# Minibinder variants against bacterial ribonuclease P protein component

Target sequence: MLPRHERLRRRKDFLACYQEGKTYAQAHLVLYVRPQASGRRFGFVVGKKVGKAVVRNRVKRRLRAACRECLPNLSDGFDAVFVARKNAAEADYHQLLREMQSLFQSAKVWKVSAEP

Starting binder sequence: HFSEEQKAQLNLIAYALEALVNAGYISPEEAQRRYEKYEREIGSAGDSEKVFERIWSILLDMHMVPQ

Backbone model:
Amino acid sequence: MLPRHERLRRRKDFLACYQEGKTYAQAHLVLYVRPQASGRRFGFVVGKKVGKAVVRNRVKRRLRAACRECLPNLSDGFDAVFVARKNAAEADYHQLLREMQSLFQSAKVWKVSAEP
Amino acid sequence: HFSEEQKAQLNLIAYALEALVNAGYISPEEAQRRYEKYEREIGSAGDSEKVFERIWSILLDMHMVPQ
């Protein structure tokens, strides 16, 4: 579970990610990243086409968990929205994590010097 | 002829529809049809708050908002 201050909550801030954010895509996920002065906030979108509520909740939990694993490697100063593509339930957790890492790297919010 | 507020709302609609296309939920052709519908509605609507609420309602209906 992400900390409360790292959650996108306001409609306008969320919509600004779609409107102003740069878009990055993988097989099962799309990422929108918008620069911010400080902090970072995350939104997770699992739309109706992914499946019924049980399936959507499972995908959502996996995305949140994958994001939490990534947090130590992320820089600051952005809002990010992850959108599950319609086939996202077909991916296992490790595939979603790999795709999320690749998306963060493409968006240049992955700390380069974090590797030993 | 659209006001600055109407242009901003049309822009939000366009980006919301594009997000649906990017996720594979609707086709580009369906996105275009929906955009044209909203463009006509904005031109005839007297209340810009209703247009914004319609955008949000579309996203909610598709569960395309943070959860």
């Amino acid at each position: 579970m992400l900390p409360r201050h790292e959650r996108l909550r306001r409609r306008k801030d969320f919509l600004a990610c779609y409107q102003e954010g740069k878009t990055y895509a993988q097989a099962h996920l799309v990422l929108y990243v918008r620069p911010q002065a400080s902090g970072r906030r995350f939104g997770f979108v699992v739309g109706k086409k992914v499946g019924k509520a049980v399936v959507r909740n499972r995908v959502k939990r996996r995305l949140r968990a994958a994001c939490r694993e990534c947090l130590p490697n992320l820089s600051d100063g952005f809002d990010a929205v992850f959108v599950a593509r319609k086939n996202a339930a077909e991916a296992d957790y490790h595939q979603l994590l790999r795709e999320m890492q690749s998306l963060f790297q493409s968006a240049k919010v992955w700390k380069v010097s974090a590797e030993p | 002829h659209f006001s600055e507020e109407q242009k901003a709302q049309l822009n939000l609609i366009a980006y919301a529809l594009e997000a649906l296309v990017n996720a594979g939920y609707i086709s580009p052709e369906e996105a275009q049809r929906r955009y044209e519908k909203y463009e006509r509605e904005i031109g005839s609507a007297g209340d810009s708050e209703k247009v914004f609420e319609r955008i949000w309602s579309i996203l909610l209906d598709m569960h395309m908002v943070p959860q």

All structures and binding effects described here were computed, not measured.

## Around target G47

The first step, H63L, replaced a helix 3 histidine that lay against target G47 and K48. In the predictions, the variant looked like a far worse binder than the starting sequence. It could not be placed reliably on the target, so no contacts explained the loss.

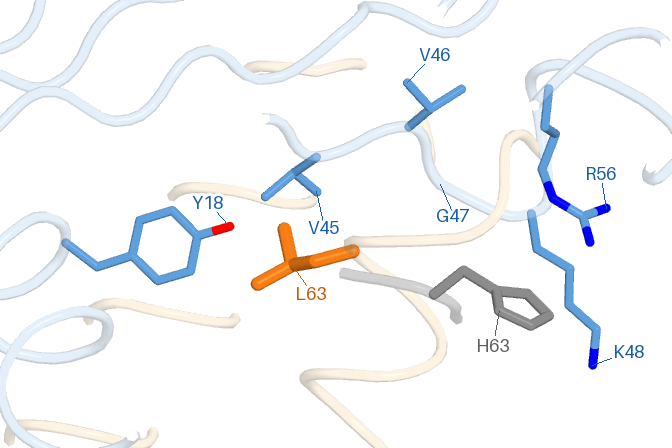
H63L overlaid on the parent's pose, with the old side chain in gray, the new one in orange and target residues, including G47 and K48, in blue. Throughout, dashed lines are the polar contacts of just the one model drawn; the description keeps to bonds found in a majority of the models.

Y25F removed the hydroxyl from a loop tyrosine that hydrogen-bonded to the backbone of target G47 and A84 and rested against G47, K49 and K86. Computationally, this binder bound unfavorably compared with the parent sequence. Its placement was also uncertain, perhaps because the hydroxyl had helped anchor the loop.

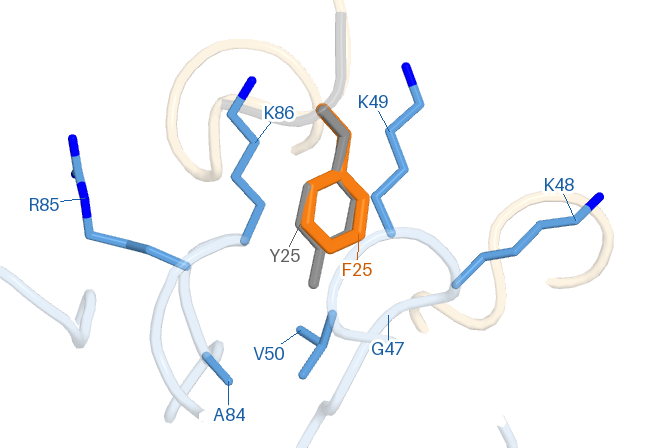
Y25F beside target G47, K49, A84 and K86.

## Around target Y18 and the strands

Y15K changed a helix 1 residue that leaned on target Y18 and Q19. The variant was predicted to gain affinity and became the parent sequence. K15 kept only the Q19 contact, so a flexible polar chain may have suited this spot better than a ring.

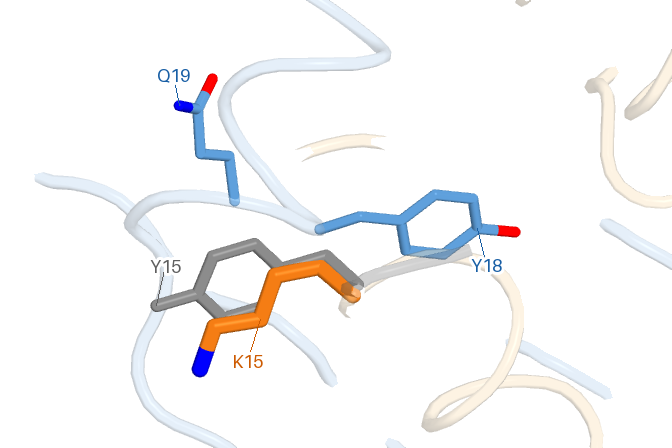
Y15K beside target Y18 and Q19.

M64W replaced a loop methionine that touched target V45 and V83 and hydrogen-bonded through its backbone to Y18. The modelled variant looked like a worse binder than the parent sequence. W64 only grazed target V45, and binder N22 and F52 lost contacts, suggesting that the rigid indole did not fit where methionine had.

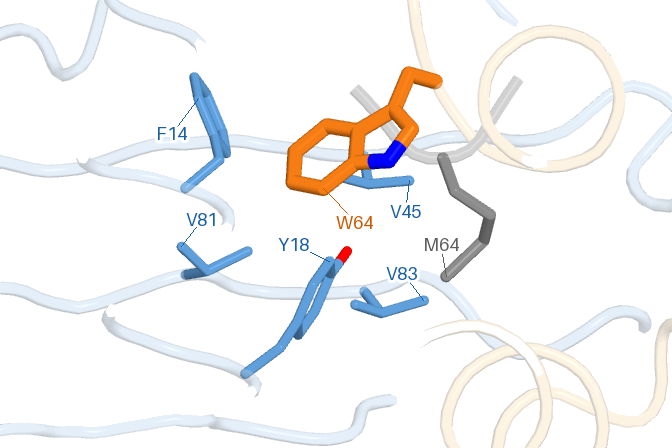
M64W near target Y18, V45 and V83.

K15G removed the side chain that reached target Q19. Computationally, the binder carrying it bound less well than the parent sequence. G15 made only faint contact with target Y18 and Q19, and glycine may also have destabilized helix 1.

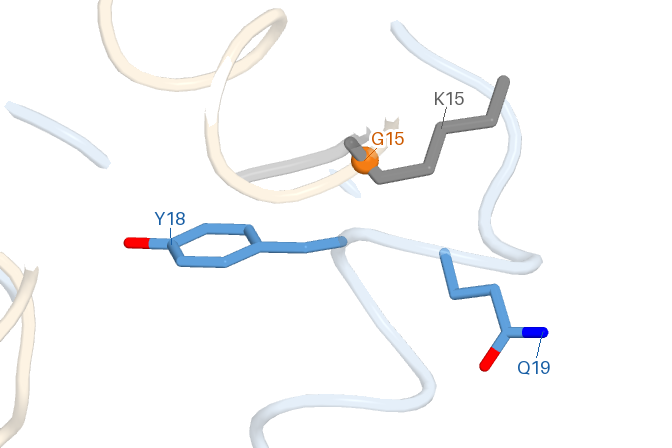
K15G beside target Y18 and Q19.

The next step paired N22L with M64G. Binder N22 had hydrogen-bonded to target Y32 and, through its backbone, to R85, while M64 had engaged target Y18, V45 and V83. The variant was expected to gain affinity, and both edits were carried forward. L22 kept the R85 bond and settled against target V30, whereas G64 merely brushed target K48. Binder D61 also gained a backbone hydrogen bond to K48. The new hydrophobic contact or a more flexible tail could have helped, but neither edit was tested alone.

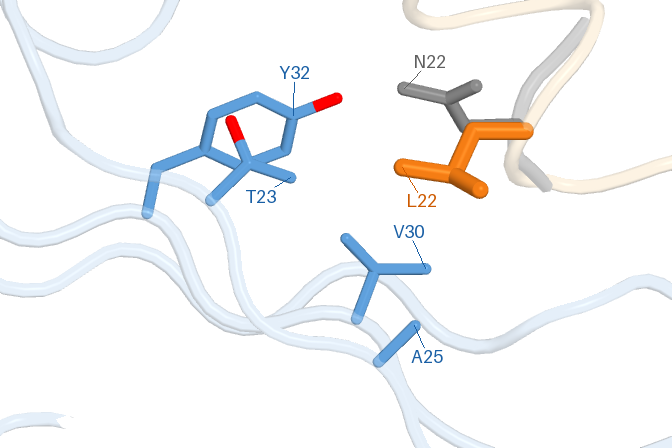
N22L beside target V30 and Y32.

## Helix 3 and target R11 and K48

W56D replaced a tryptophan that covered target R11, F14 and L15. In the model, the variant looked like a worse binder than the parent sequence. D56 formed a salt bridge with target R11, but binder E53 lost its own, so the two acids may have competed for one arginine.

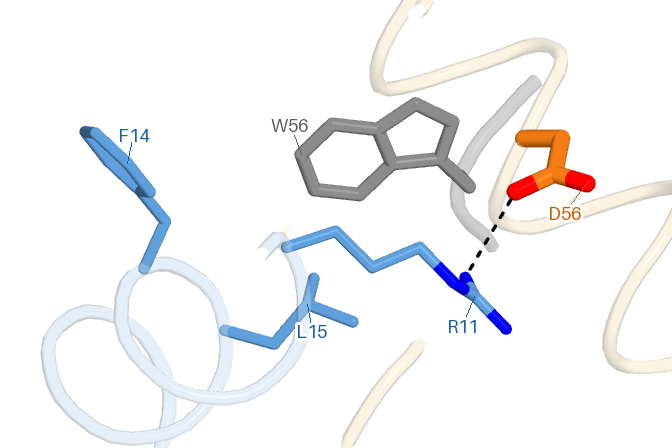
W56D beside target R11, F14 and L15.

E53I removed the glutamate that paired with target R11. The computed binding was less favorable than that of the parent sequence. I53 found no lasting contact with the target, which pointed to the lost salt bridge as the likely cost.

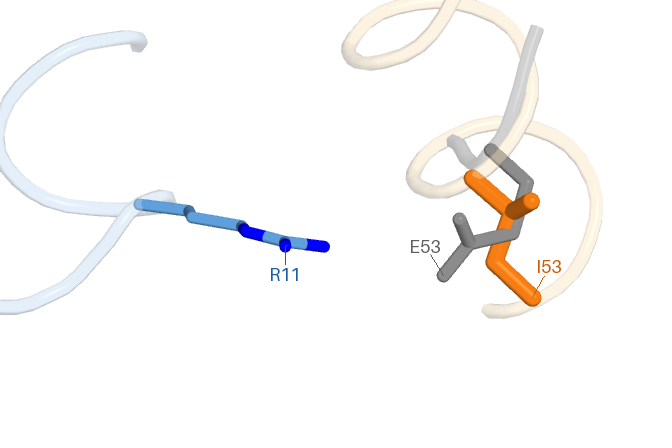
E53I beside target R11.

D61H changed a residue whose backbone hydrogen-bonded to that of target K48. The variant was predicted to lose affinity. H61 kept the bond, although binder W56 came away from target F14. Losing a negative charge near target K48 and K49 may have mattered, but the contacts did not settle this.

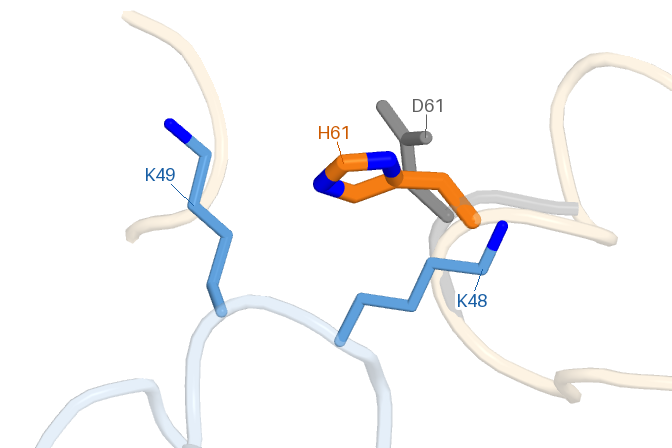
D61H beside target K48 and K49.

## Helix 1 and target L15, Y18 and Q19

K15E reversed the charge of the residue resting on target Q19. The modelled variant looked like a far worse binder than the parent sequence. No dependable binding geometry emerged. Since lysine had also outranked tyrosine and glycine, the position seemed to prefer a long, positive side chain, though no salt bridge accounted for that.

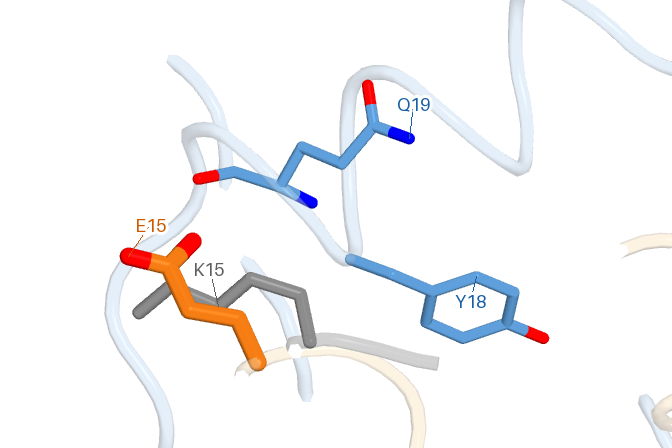
K15E overlaid on the parent's pose beside target Y18 and Q19.

A16L enlarged a helix 1 alanine that had no consistent target contact. Computationally, this binder bound favorably compared with the parent sequence, and the edit was kept. L16 lay against target L15 and Y18, probably burying more hydrophobic surface. The binder also shifted, bringing its L12, A19 and Y25 onto target L15, Y18 and V50, respectively, while its F52 and E53 lost contacts.

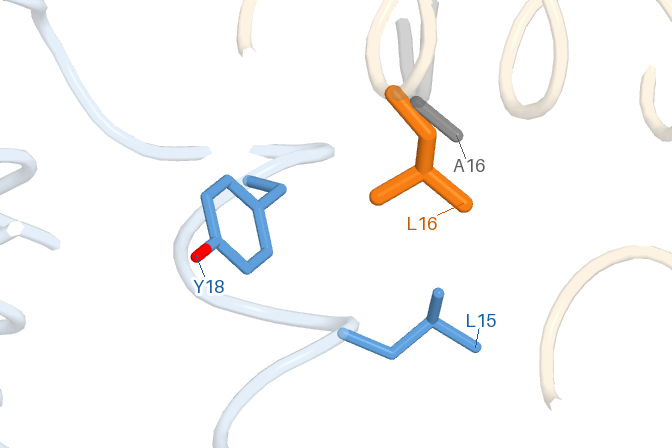
A16L beside target L15 and Y18.

## Helix 3 and the tail at target R11 and F14

L60W replaced a leucine that sat against target R11 and Y18. The variant was expected to lose affinity. W60 met target R11 and F14, while binder L16 lost target L15 and binder A19 lost target Y18. The larger ring may have pushed helix 1 out of place.

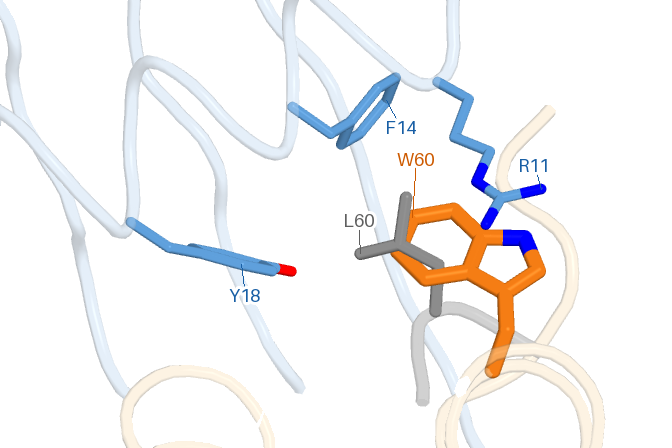
L60W beside target R11, F14 and Y18.

V65Y changed a tail valine that touched target F14 and V45 and hydrogen-bonded through its backbone to R11. In the predictions, it looked like a worse binder than the parent sequence. Y65 bonded to the backbone of target R9 and R11 and lay on R11 and F14, but left V45. That loss, with others at binder K15, S57 and L60, apparently outweighed the new bonds.

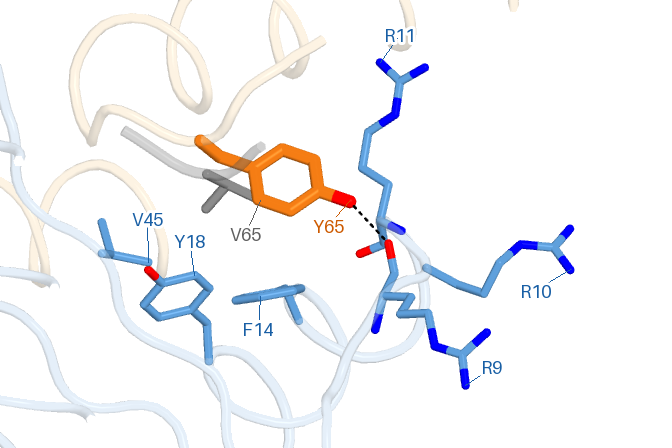
V65Y near target R9, R11, F14 and V45.

W56A trimmed the tryptophan, which by then contacted target R11 and L15. Computationally, the binder carrying it bound more favorably than the parent sequence, and the edit was carried forward. A56 scarcely reached target R11, but binder E53 regained its salt bridge to that arginine and added a backbone hydrogen bond. Unlike aspartate in the earlier parent, alanine may have made room for this pairing without competing for it.

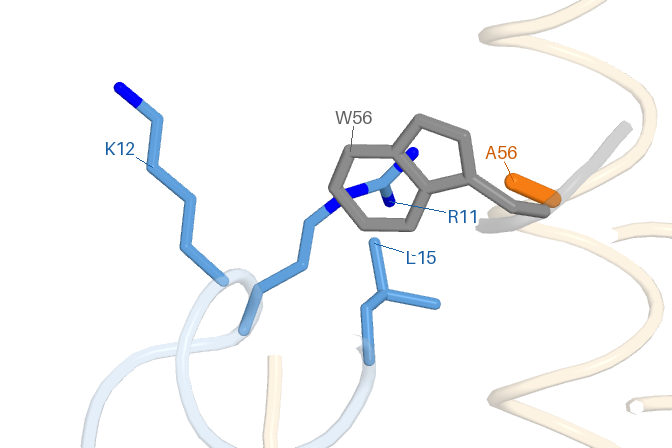
W56A beside target R11 and L15.

## The binder loop at target G47 and A84

Y25A removed the ring that lay among target G47, K49, V50 and K86, along with its hydrogen bonds to the G47 and A84 backbone. The modelled variant looked like a far worse binder than the parent sequence. A25 only skimmed target K49, presumably leaving the site unfilled.

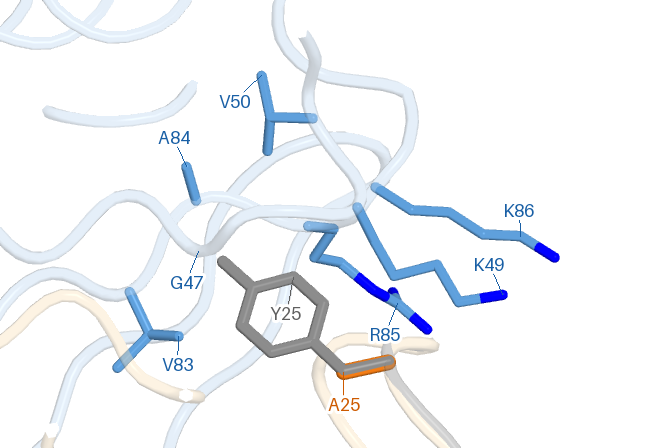
Y25A near target G47, K49, V50, A84 and K86.

Y25E put an acid in place of the same tyrosine and its contacts with both target loops. Its computed binding was unfavorable compared with the parent sequence. E25 touched target G47 and K49 and hydrogen-bonded to the K48 and K49 backbone, while binder E53 lost its hold on target R11. Glutamate seemed to supply polar bonds without the ring, as phenylalanine had supplied the ring without the hydroxyl, and neither matched tyrosine.

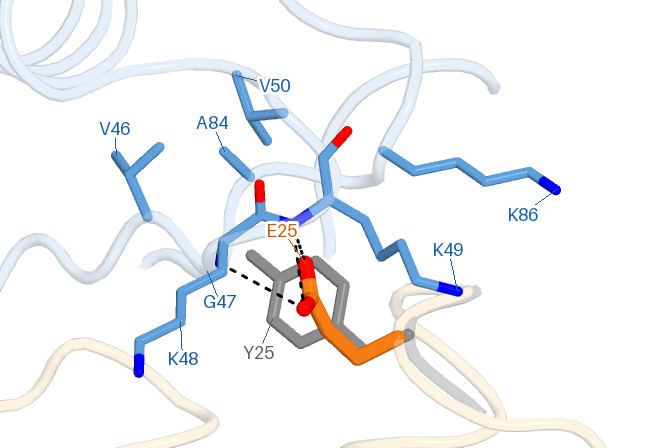
Y25E near target G47, K48, K49 and A84.

## The whole interface

The best design carried Y15K, A16L, N22L, W56A and M64G, and was predicted to bind far better than the starting sequence, with a confidently modelled interface.

Best binder sequence: HFSEEQKAQLNLIAKLLEALVLAGYISPEEAQRRYEKYEREIGSAGDSEKVFERIASILLDMHGVPQ

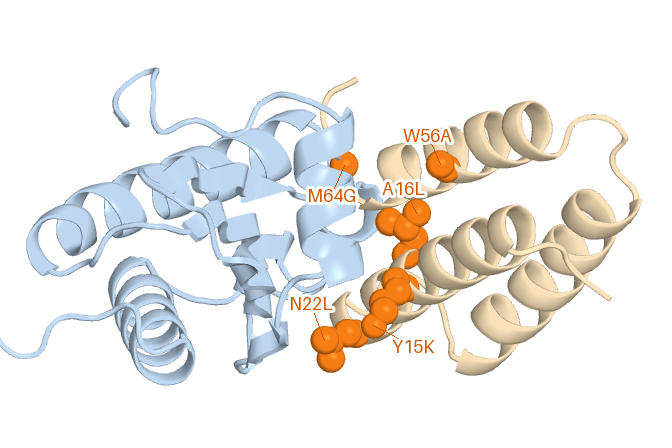
The whole final complex, with the target in pale blue, the binder in pale orange and side chains that differ from the start as orange spheres.

The predictions favored tyrosine at binder position 25, with its ring against the target loops and hydrogen bonds to the backbone of G47 and A84. They also favored histidine at 63, which finished against target Y18 and G47. On helix 1, hydrophobic L12, L16 and A19 covered the patch around target L15 and Y18, and lysine was the best residue tried at binder position 15, despite having no steady contact in the final model. Leucine at 22, against target V30, and glycine at 64 were supported only as a pair.

On helix 3 and the tail, the preferred arrangement was glutamate at 53 to pair with target R11, a small neutral residue at 56, aspartate at 61 and modest aliphatic side chains at 60 and 65. The predictions disfavored large aromatics at 60, 64 and 65, acids at 15 and 56, glycine at 15, leucine at 63 and every replacement tried for Y25.